# Shaping a minibinder against an ArsR family regulator

The target is a DNA-binding transcriptional regulator of the ArsR family, from Streptomyces: MNVATTPVLVVPSVFGGPHLLVKHEPGFAAVVQYPLLPESDDQPGYATVHRRLEVLRDPGRQRIARAIAREPLTPSELATRSGMSLPQVSRHLARLREAGLVTVERDGRRAYYQLHLERVRRLGDDLLTALFH

The starting design is a minibinder of 94 residues: DDIDYLDKNFAERIDNLIKKNDEGEDVSIDLFALLLDASQIVFDKEFKEKFAPLSILYEKVEDMPEEEYKEFKKQMIELYRKYKEKIIKAIENQ

Structure prediction before any mutation:
């Protein structure tokens, strides 16, 4: 197919999320849709990405992240597994939570922390995207 | 890294946690973490004397009886409210 004869229509959108969307319908021009939103959960800005990188740089937070990547754990369980004090674990979890890198499920006074896998998985891509804004 | 966590947004962060607590959310872990950070830079003797027993109680927070837990949270919030300006000033002087 000769690409030079196929028109491309670029459409800004506030819907459809932060991802590049490519549509092509028979008999119509190919449509490339790009996100218009400046910053969102799916397209964090540079300051947010930088904060996430800074938070994950700490060796203690990396140990915690590895432990909660596979299963939810309470601060007490993390303290036992890591050998850190409960106050130290709690400080690390608060920093991870503020950076949006963990989710919390509560059962009474027990808080089960789990790594936010999607945000961690996307971190490199989010950095690249933020550098172009 | 821990220094970056103690920034000018500290008061806003704790005030938001207190609002969430009033709405029924359990904020004890986050509130304690911020007060622990403050305890490292605030040298006021009364603040340290009031915070030290709270840090000891925190070790059993997950198993604390309900009435004791309510008092524990209340004491953390009162400590913050009393020393809020001293904490902010200590952060600014770093």
């Amino acid at each position: 197919m000769n690409v030079a004869t196929t028109p491309v229509l670029v459409v800004p959108s506030v819907f459809g999320g932060p991802h590049l969307l490519v549509k092509h319908e028979p008999g119509f021009a190919a449509v490339v849709q790009y996100p218009l939103l400046p910053e969102s959960d799916d397209q964090p800005g540079y300051a947010t990405v930088h904060r996430r990188l800074e938070v994950l740089r700490d060796p203690g937070r990396q140990r915690i992240a590895r432990a909660i990547a596979r299963e939810p754990l309470t601060p007490s369980e993390l303290a036992t597994r890591s050998g850190m004090s409960l106050p130290q674990v709690s400080r690390h979890l608060a920093r991870l939570r503020e950076a949006g890198l963990v989710t919390v499920e509560r059962d009474g006074r027990r808080a089960y922390y789990q790594l936010h896998l999607e945000r961690v998985r996307r971190l490199g891509d989010d950095l690249l995207t933020a550098l172009f804004h | 890294d821990d220094i970056d966590y103690l920034d000018k947004n500290f008061a806003e962060r704790i005030d938001n946690l207190i609002k969430k607590n009033d709405e029924g959310e359990d904020v004890s872990i986050d509130l304690f973490a911020l007060l622990l950070d403050a305890s490292q830079i605030v040298f006021d003797k009364e603040f340290k004397e009031k915070f030290a027993p709270l840090s000891i109680l925190y070790e059993k927070v997950e198993d604390m009886p309900e009435e004791e837990y309510k008092e524990f949270k209340k004491q953390m919030i009162e400590l913050y409210r009393k020393y809020k300006e001293k904490i902010i000033k200590a952060i600014e002087n770093q």

The site on the target centres on a helical stretch from L86 to E98, where nonpolar residues and S90 lie among the arginines R91, R95 and R97. Around it are P75 and S76, the strand and loop residues from R106 to Y113, and a segment from R51 to R61. The binder meets this positively charged surface with helix 2, parts of helices 3 and 4, and several loops.

All structures and binding effects described here are computed predictions, not measurements. Each variant is made from the best design so far and compared with it, and its mutations carry forward only if it improves on that design.

## Helix 2 and the rim of the site

We begin with I29→L in binder helix 2, where isoleucine rests against the target's S90 and Y113. The mutation is predicted to make a better binder, and it is kept. Leucine holds those contacts and also reaches target P75, L93 and A94. The two side chains are isomers, so the likely reason is shape: leucine branches farther from the backbone and seems to fill this largely nonpolar patch better.

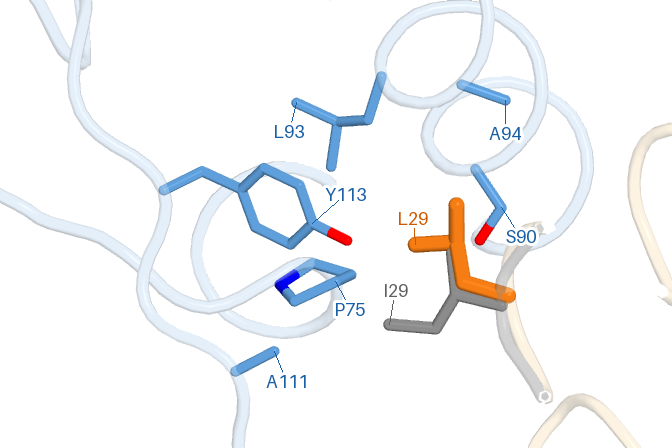
I29→L among target P75, S90, L93, A94 and Y113, with the old side chain gray, the new one orange and target residues blue. The close-ups each come from a single predicted structure, whose polar contacts are dashed; some don't hold up in repeat predictions, and the text doesn't count them.

Next come D26→E and L36→F. The binder's loop residue D26 forms a salt bridge with target R106, while L36 in helix 2 lies against target P87 and R91. The modelled grip stays about as it was, and neither mutation is kept. E26 still touches R106, with a backbone hydrogen bond in place of the salt bridge, and F36 covers the same residues as leucine.

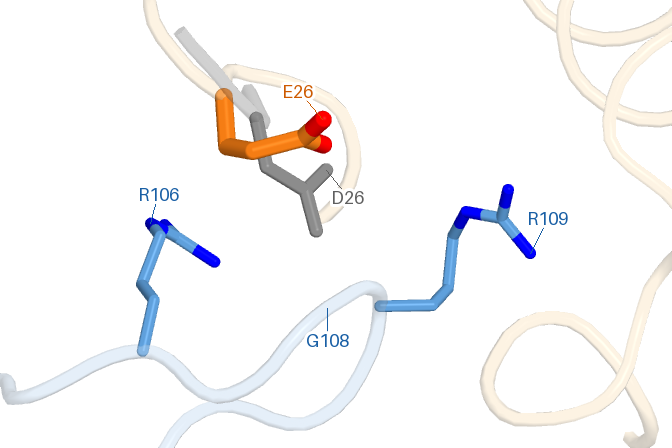
D26→E beside target R106, G108 and R109.

R13→F in helix 1 is paired with E66→H in helix 4. The original residues form salt bridges with target E98 and R109, respectively. This variant is expected to associate less readily than the best design so far. F13 leans on E98, and H66 only grazes R109. Losing the charge pairs probably explains the decline, though their shares cannot be separated.

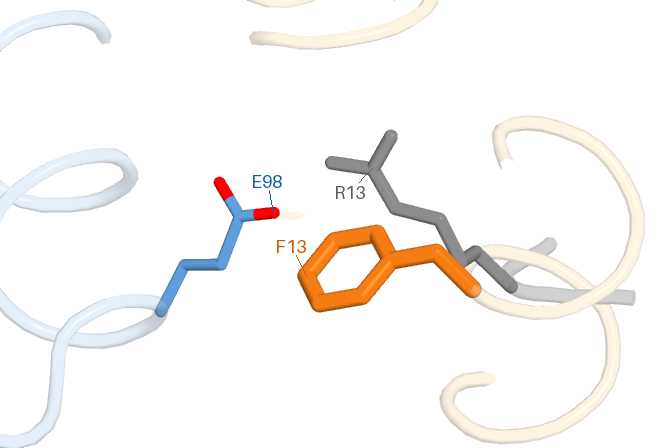
R13→F next to target E98.

Now take L36→Y with E66→D, replacing the leucine on target P87 and R91 and the glutamate paired with target R109. According to the model, affinity probably changes little. Y36 touches the same partners, and D66 preserves the salt bridge, which suggests that a shorter acid can serve here.

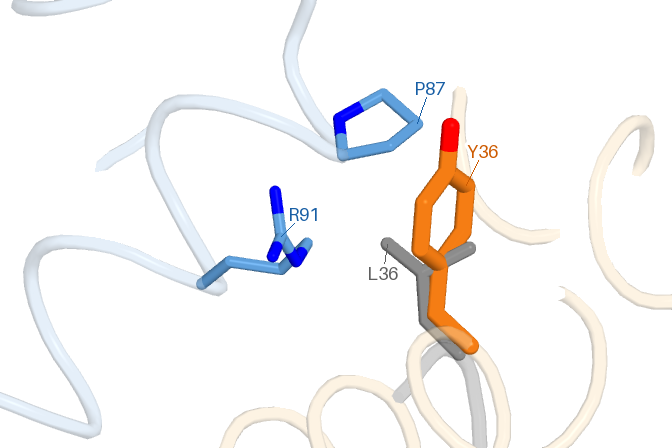
L36→Y with target P87 and R91.

## The N-terminal loop and the helices around target P87

D2→Q alters the binder's N-terminal loop. D2 forms salt bridges with target R61 and R95 and a backbone hydrogen bond to R95, but it also sits near the like charge of target D58. The predicted complex seems about as tightly bound as before. Q2 merely brushes target R91. Relief of repulsion may offset the lost attractions, or this chain end may contribute little.

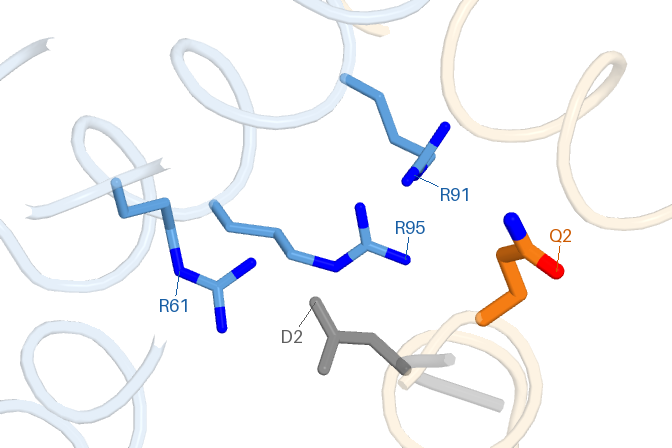
D2→Q with target R61, R91 and R95.

D1→H comes with the reversal L29→I. Binder D1 has only a glancing contact with target R91, whereas L29 fills the target patch of P75, S90, L93, A94 and Y113. Following these mutations, predicted binding is reduced. H1 is as marginal as the aspartate, and I29 retreats to S90 and Y113. Since the single mutation at 29 favored leucine, the reversal is the likelier cause.

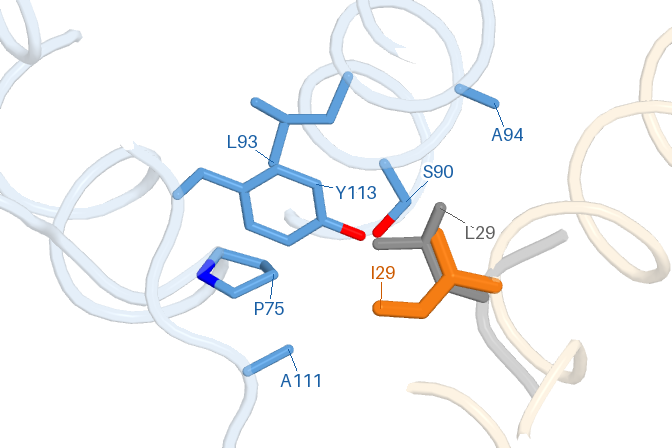
L29→I among target P75, S90, L93, A94 and Y113.

L36→Y returns, this time with E59→L in helix 3. Both original residues touch target P87, and L36 also meets target R91. Against the best design so far, the pair is predicted to leave binding essentially unchanged. Each new side chain keeps its predecessor's partners, so the more hydrophobic residue at 59 apparently finds little extra to bury.

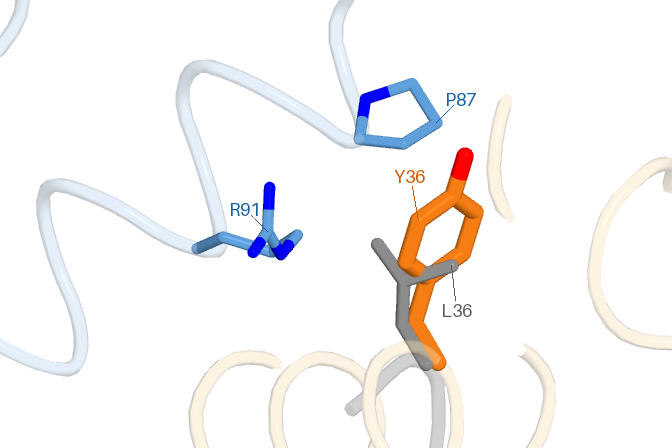
L36→Y beside target P87 and R91.

Consider Y58→F with E66→D. In helix 3, Y58 lies against target L86, P87 and S90 and hydrogen bonds to S90, while E66 pairs with target R109. The binder's computed grip loosens. F58 keeps the packing but has no hydroxyl for the hydrogen bond, D66 keeps its salt bridge, and binder Y5 loses contact with target E98. Because D66 appeared earlier in a neutral variant, suspicion falls on the missing hydroxyl, although it is not tested alone.

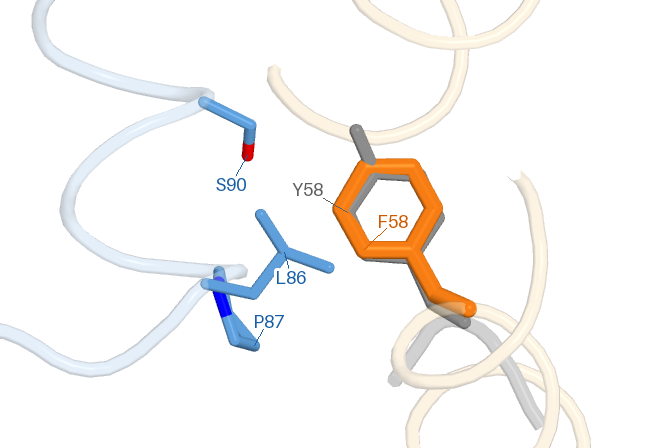
Y58→F against target L86, P87 and S90.

Y5→A trims a binder loop residue that touches target R95 and E98 and hydrogen bonds to the latter. The variant is predicted to associate about as readily as the best design so far. A5 makes no lasting contact, but binder I3 now meets target V55, and binder D4 engages target R61 and R95. The loop seems able to trade one set of contacts for another.

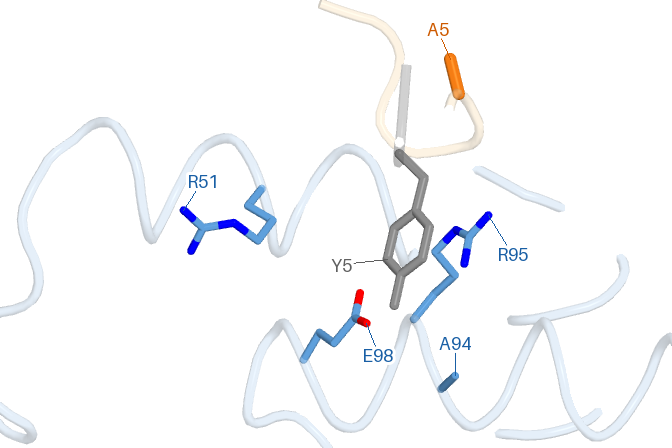
Y5→A with target R51, A94, R95 and E98.

L36→A is combined with M64→L. L36 covers target P87 and R91, and the binder's loop residue M64 hydrogen bonds through its backbone to target R109. In the model, the pair probably lowers affinity. L64 retains the backbone bond, while A36 touches R91 but no longer reaches P87. Uncovering the proline is a plausible cause, though an effect of L64 is not excluded.

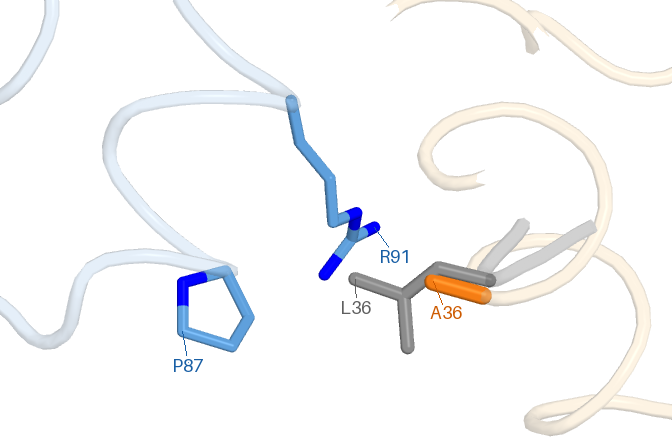
L36→A beside target P87 and R91.

## The face toward target R91 and the loop after helix 3

The next variant carries Q40→E in helix 2 and P53→E in helix 3. Q40 hydrogen bonds to target R91, and P53 has no stable contact with the target. The modelled complex seems more tightly bound, and both mutations join L29 in the best design so far.

E40 forms a salt bridge with R91, a natural match for an arginine-rich site, although binder Y5 loses its hydrogen bond to target E98. E53 has no steady partner either, but replacing proline could stabilize the helix, and it adds negative charge. Either mutation may be responsible.

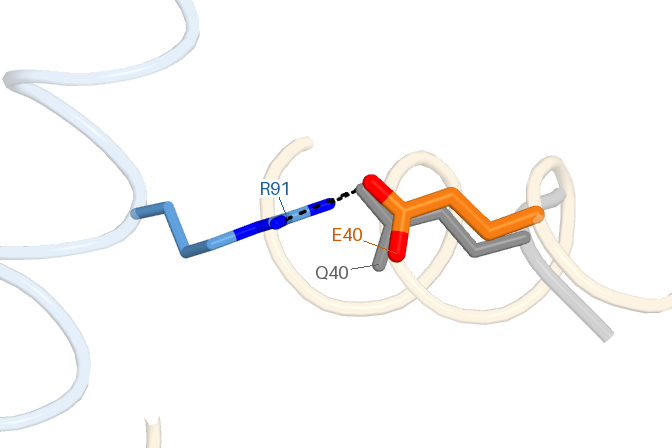
Q40→E facing target R91.

D37→E and E62→K change two binder acids. D37 in helix 2 pairs with target R91 and R95. E62, in the loop after helix 3, hydrogen bonds to the backbone and side chain of target S76 and forms a salt bridge with target R110. Predicted binding is sharply reduced. No reliable bound arrangement emerges, so there are no new contacts to interpret. Lysine near R110 would plausibly be repelled, but the longer acid at 37 may also matter.

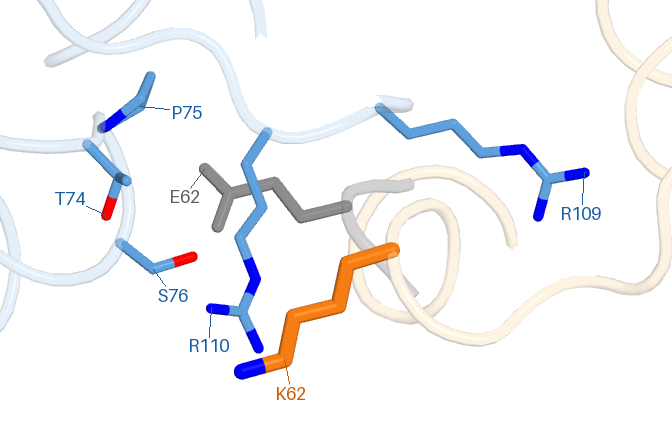
E62→K with target T74, P75, S76, R109 and R110.

I3→T is tried with E62→Y. Binder I3 rests on target E54 and V55, while E62 holds target S76 and R110. The result is predicted to be a far poorer binder. T3 has no settled contact, and Y62 lies instead against target P75, L86 and R109. Some contacts form nearby, but binder R13 and D26 lose their salt bridges to target E98 and R106. Both variants lacking E62 fare badly, which suggests that its polar network matters, although each carries a second mutation.

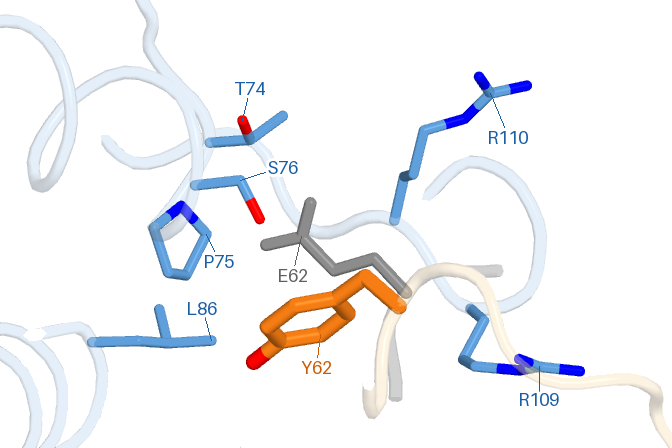
E62→Y among target P75, S76, L86, R109 and R110.

Now A33→Q accompanies E59→T. A33, in the middle of helix 2, sits against target R91, while E59 at this stage only skims target L86 and P87. The computed grip loosens greatly, and the binder cannot be placed with confidence. With no contacts to read, we can only infer a cause: glutamine may be too large for the space that alanine occupies.

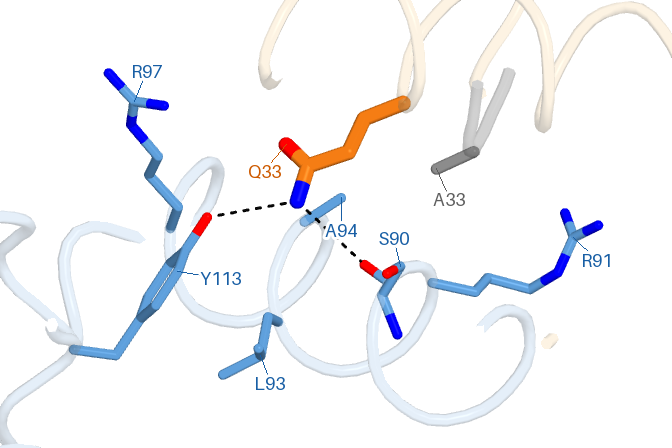
A33→Q with target S90, R91, L93, A94, R97 and Y113.

## The target's central helix and its flanks

L36→F is now made alone, again replacing the leucine on target P87 and R91. This variant is expected to associate about as readily as the best design so far, so leucine stays. F36 keeps those partners and adds target Q88. Taken with the tyrosine and alanine variants, this suggests that position 36 needs enough bulk to reach P87 and gains little from more.

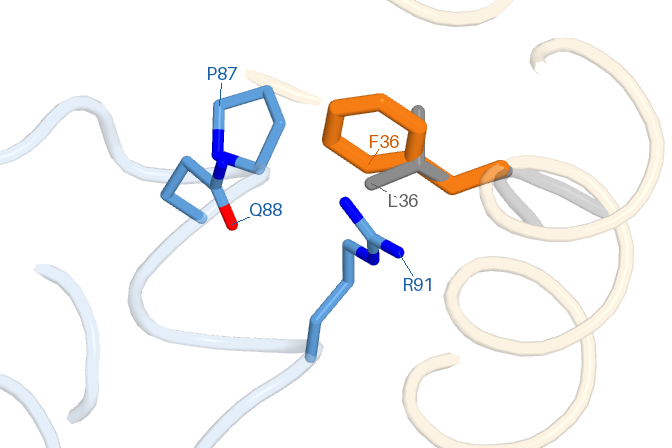
L36→F against target P87, Q88 and R91.

D30→E is paired with Y58→W. D30 in helix 2 forms a salt bridge with target R97, while Y58 touches target L86 and S90 and hydrogen bonds to S90. By the model's estimate, the pair probably boosts affinity, and both mutations are kept.

E30 retains R97 and extends to target E98. W58 preserves the packing and the hydrogen bond, which its ring NH can donate and phenylalanine cannot. Elsewhere, binder D1 gains a salt bridge with target R61, and binder R13 loses its bridge to E98. The longer acid, the broader ring or both may account for the gain.

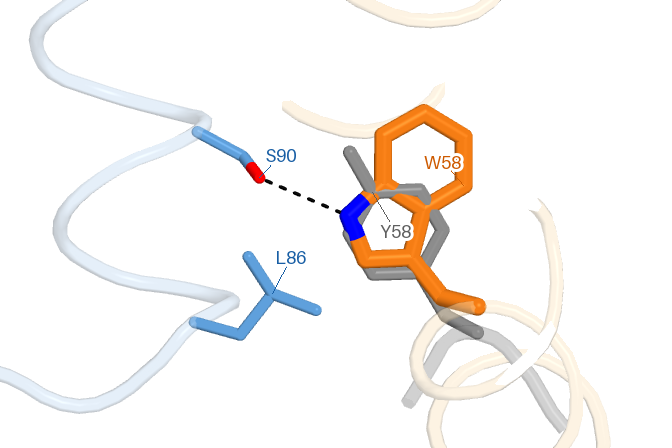
Y58→W beside target L86 and S90.

D1→F comes with F32→L. Binder D1 now pairs with target R61 and R95, close to the like-charged target D58, and F32 in helix 2 rests on target P87. The predicted complex seems much more loosely bound. F1 finds no lasting partner, while L32 still touches P87. Lost charge pairing and the loss of an aromatic face against proline are both possible causes, and the contacts do not decide between them.

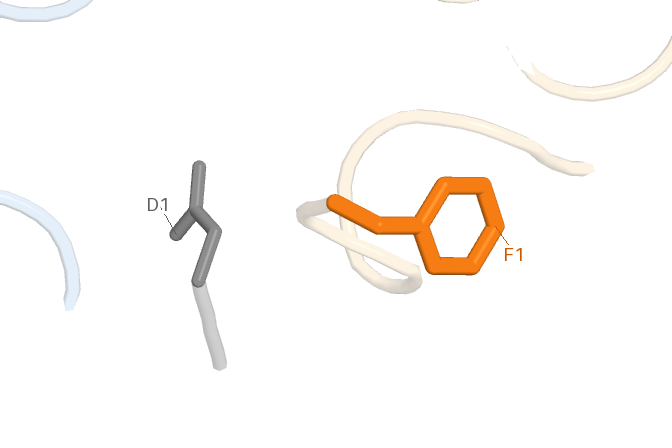
D1→F, with the old binder laid onto the new pose and no target residue near enough to be drawn.

## What the target asks of a binder

The best design overall carries I29→L, D30→E, Q40→E, P53→E and Y58→W. Its interface is modelled with confidence, and it is predicted to bind far better than the starting design.

Its sequence is: DDIDYLDKNFAERIDNLIKKNDEGEDVSLELFALLLDASEIVFDKEFKEKFAELSILWEKVEDMPEEEYKEFKKQMIELYRKYKEKIIKAIENQ

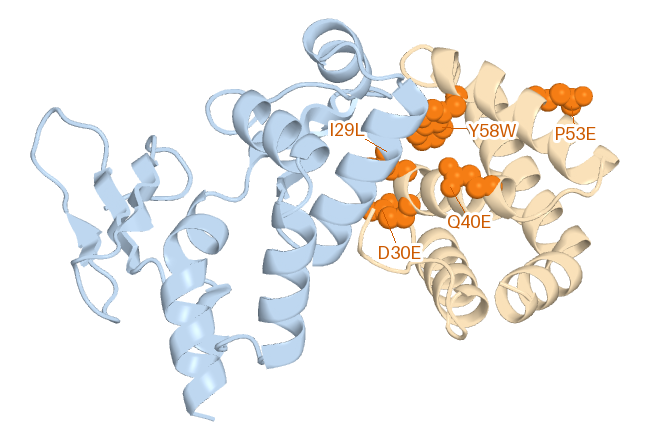
The whole final complex, with the target pale blue, the binder pale orange and the side chains that differ from the start as orange spheres.

The predictions favor close packing on the target's central helix. Leucine at binder position 29, against target S90, L93, A94 and Y113, is the only gain traced to a single mutation. Paired mutations suggest a small residue at 33, at least leucine's bulk at 36, and an aromatic residue at 58 that can hydrogen bond to target S90. Phenylalanine is the safer choice at 32.

Around this core, the predictions favor acids facing the target's arginines: binder E30 at R97, D37 at R91 and R95, E40 at R91, and either acid at 66 for R109. Binder E62, which hydrogen bonds to target S76 beside R110, looks especially worth preserving, and D1 may matter once it pairs with target R61 and R95. Binder positions 2 and 5 appear tolerant.

The changes to avoid, with the caution that most were seen only in pairs, are isoleucine at 29, a bulky residue at 33, alanine at 36, a ring with no hydrogen bond donor at 58, and a basic or aromatic residue at 62. Extra contact alone, as with phenylalanine at 36, need not improve predicted binding.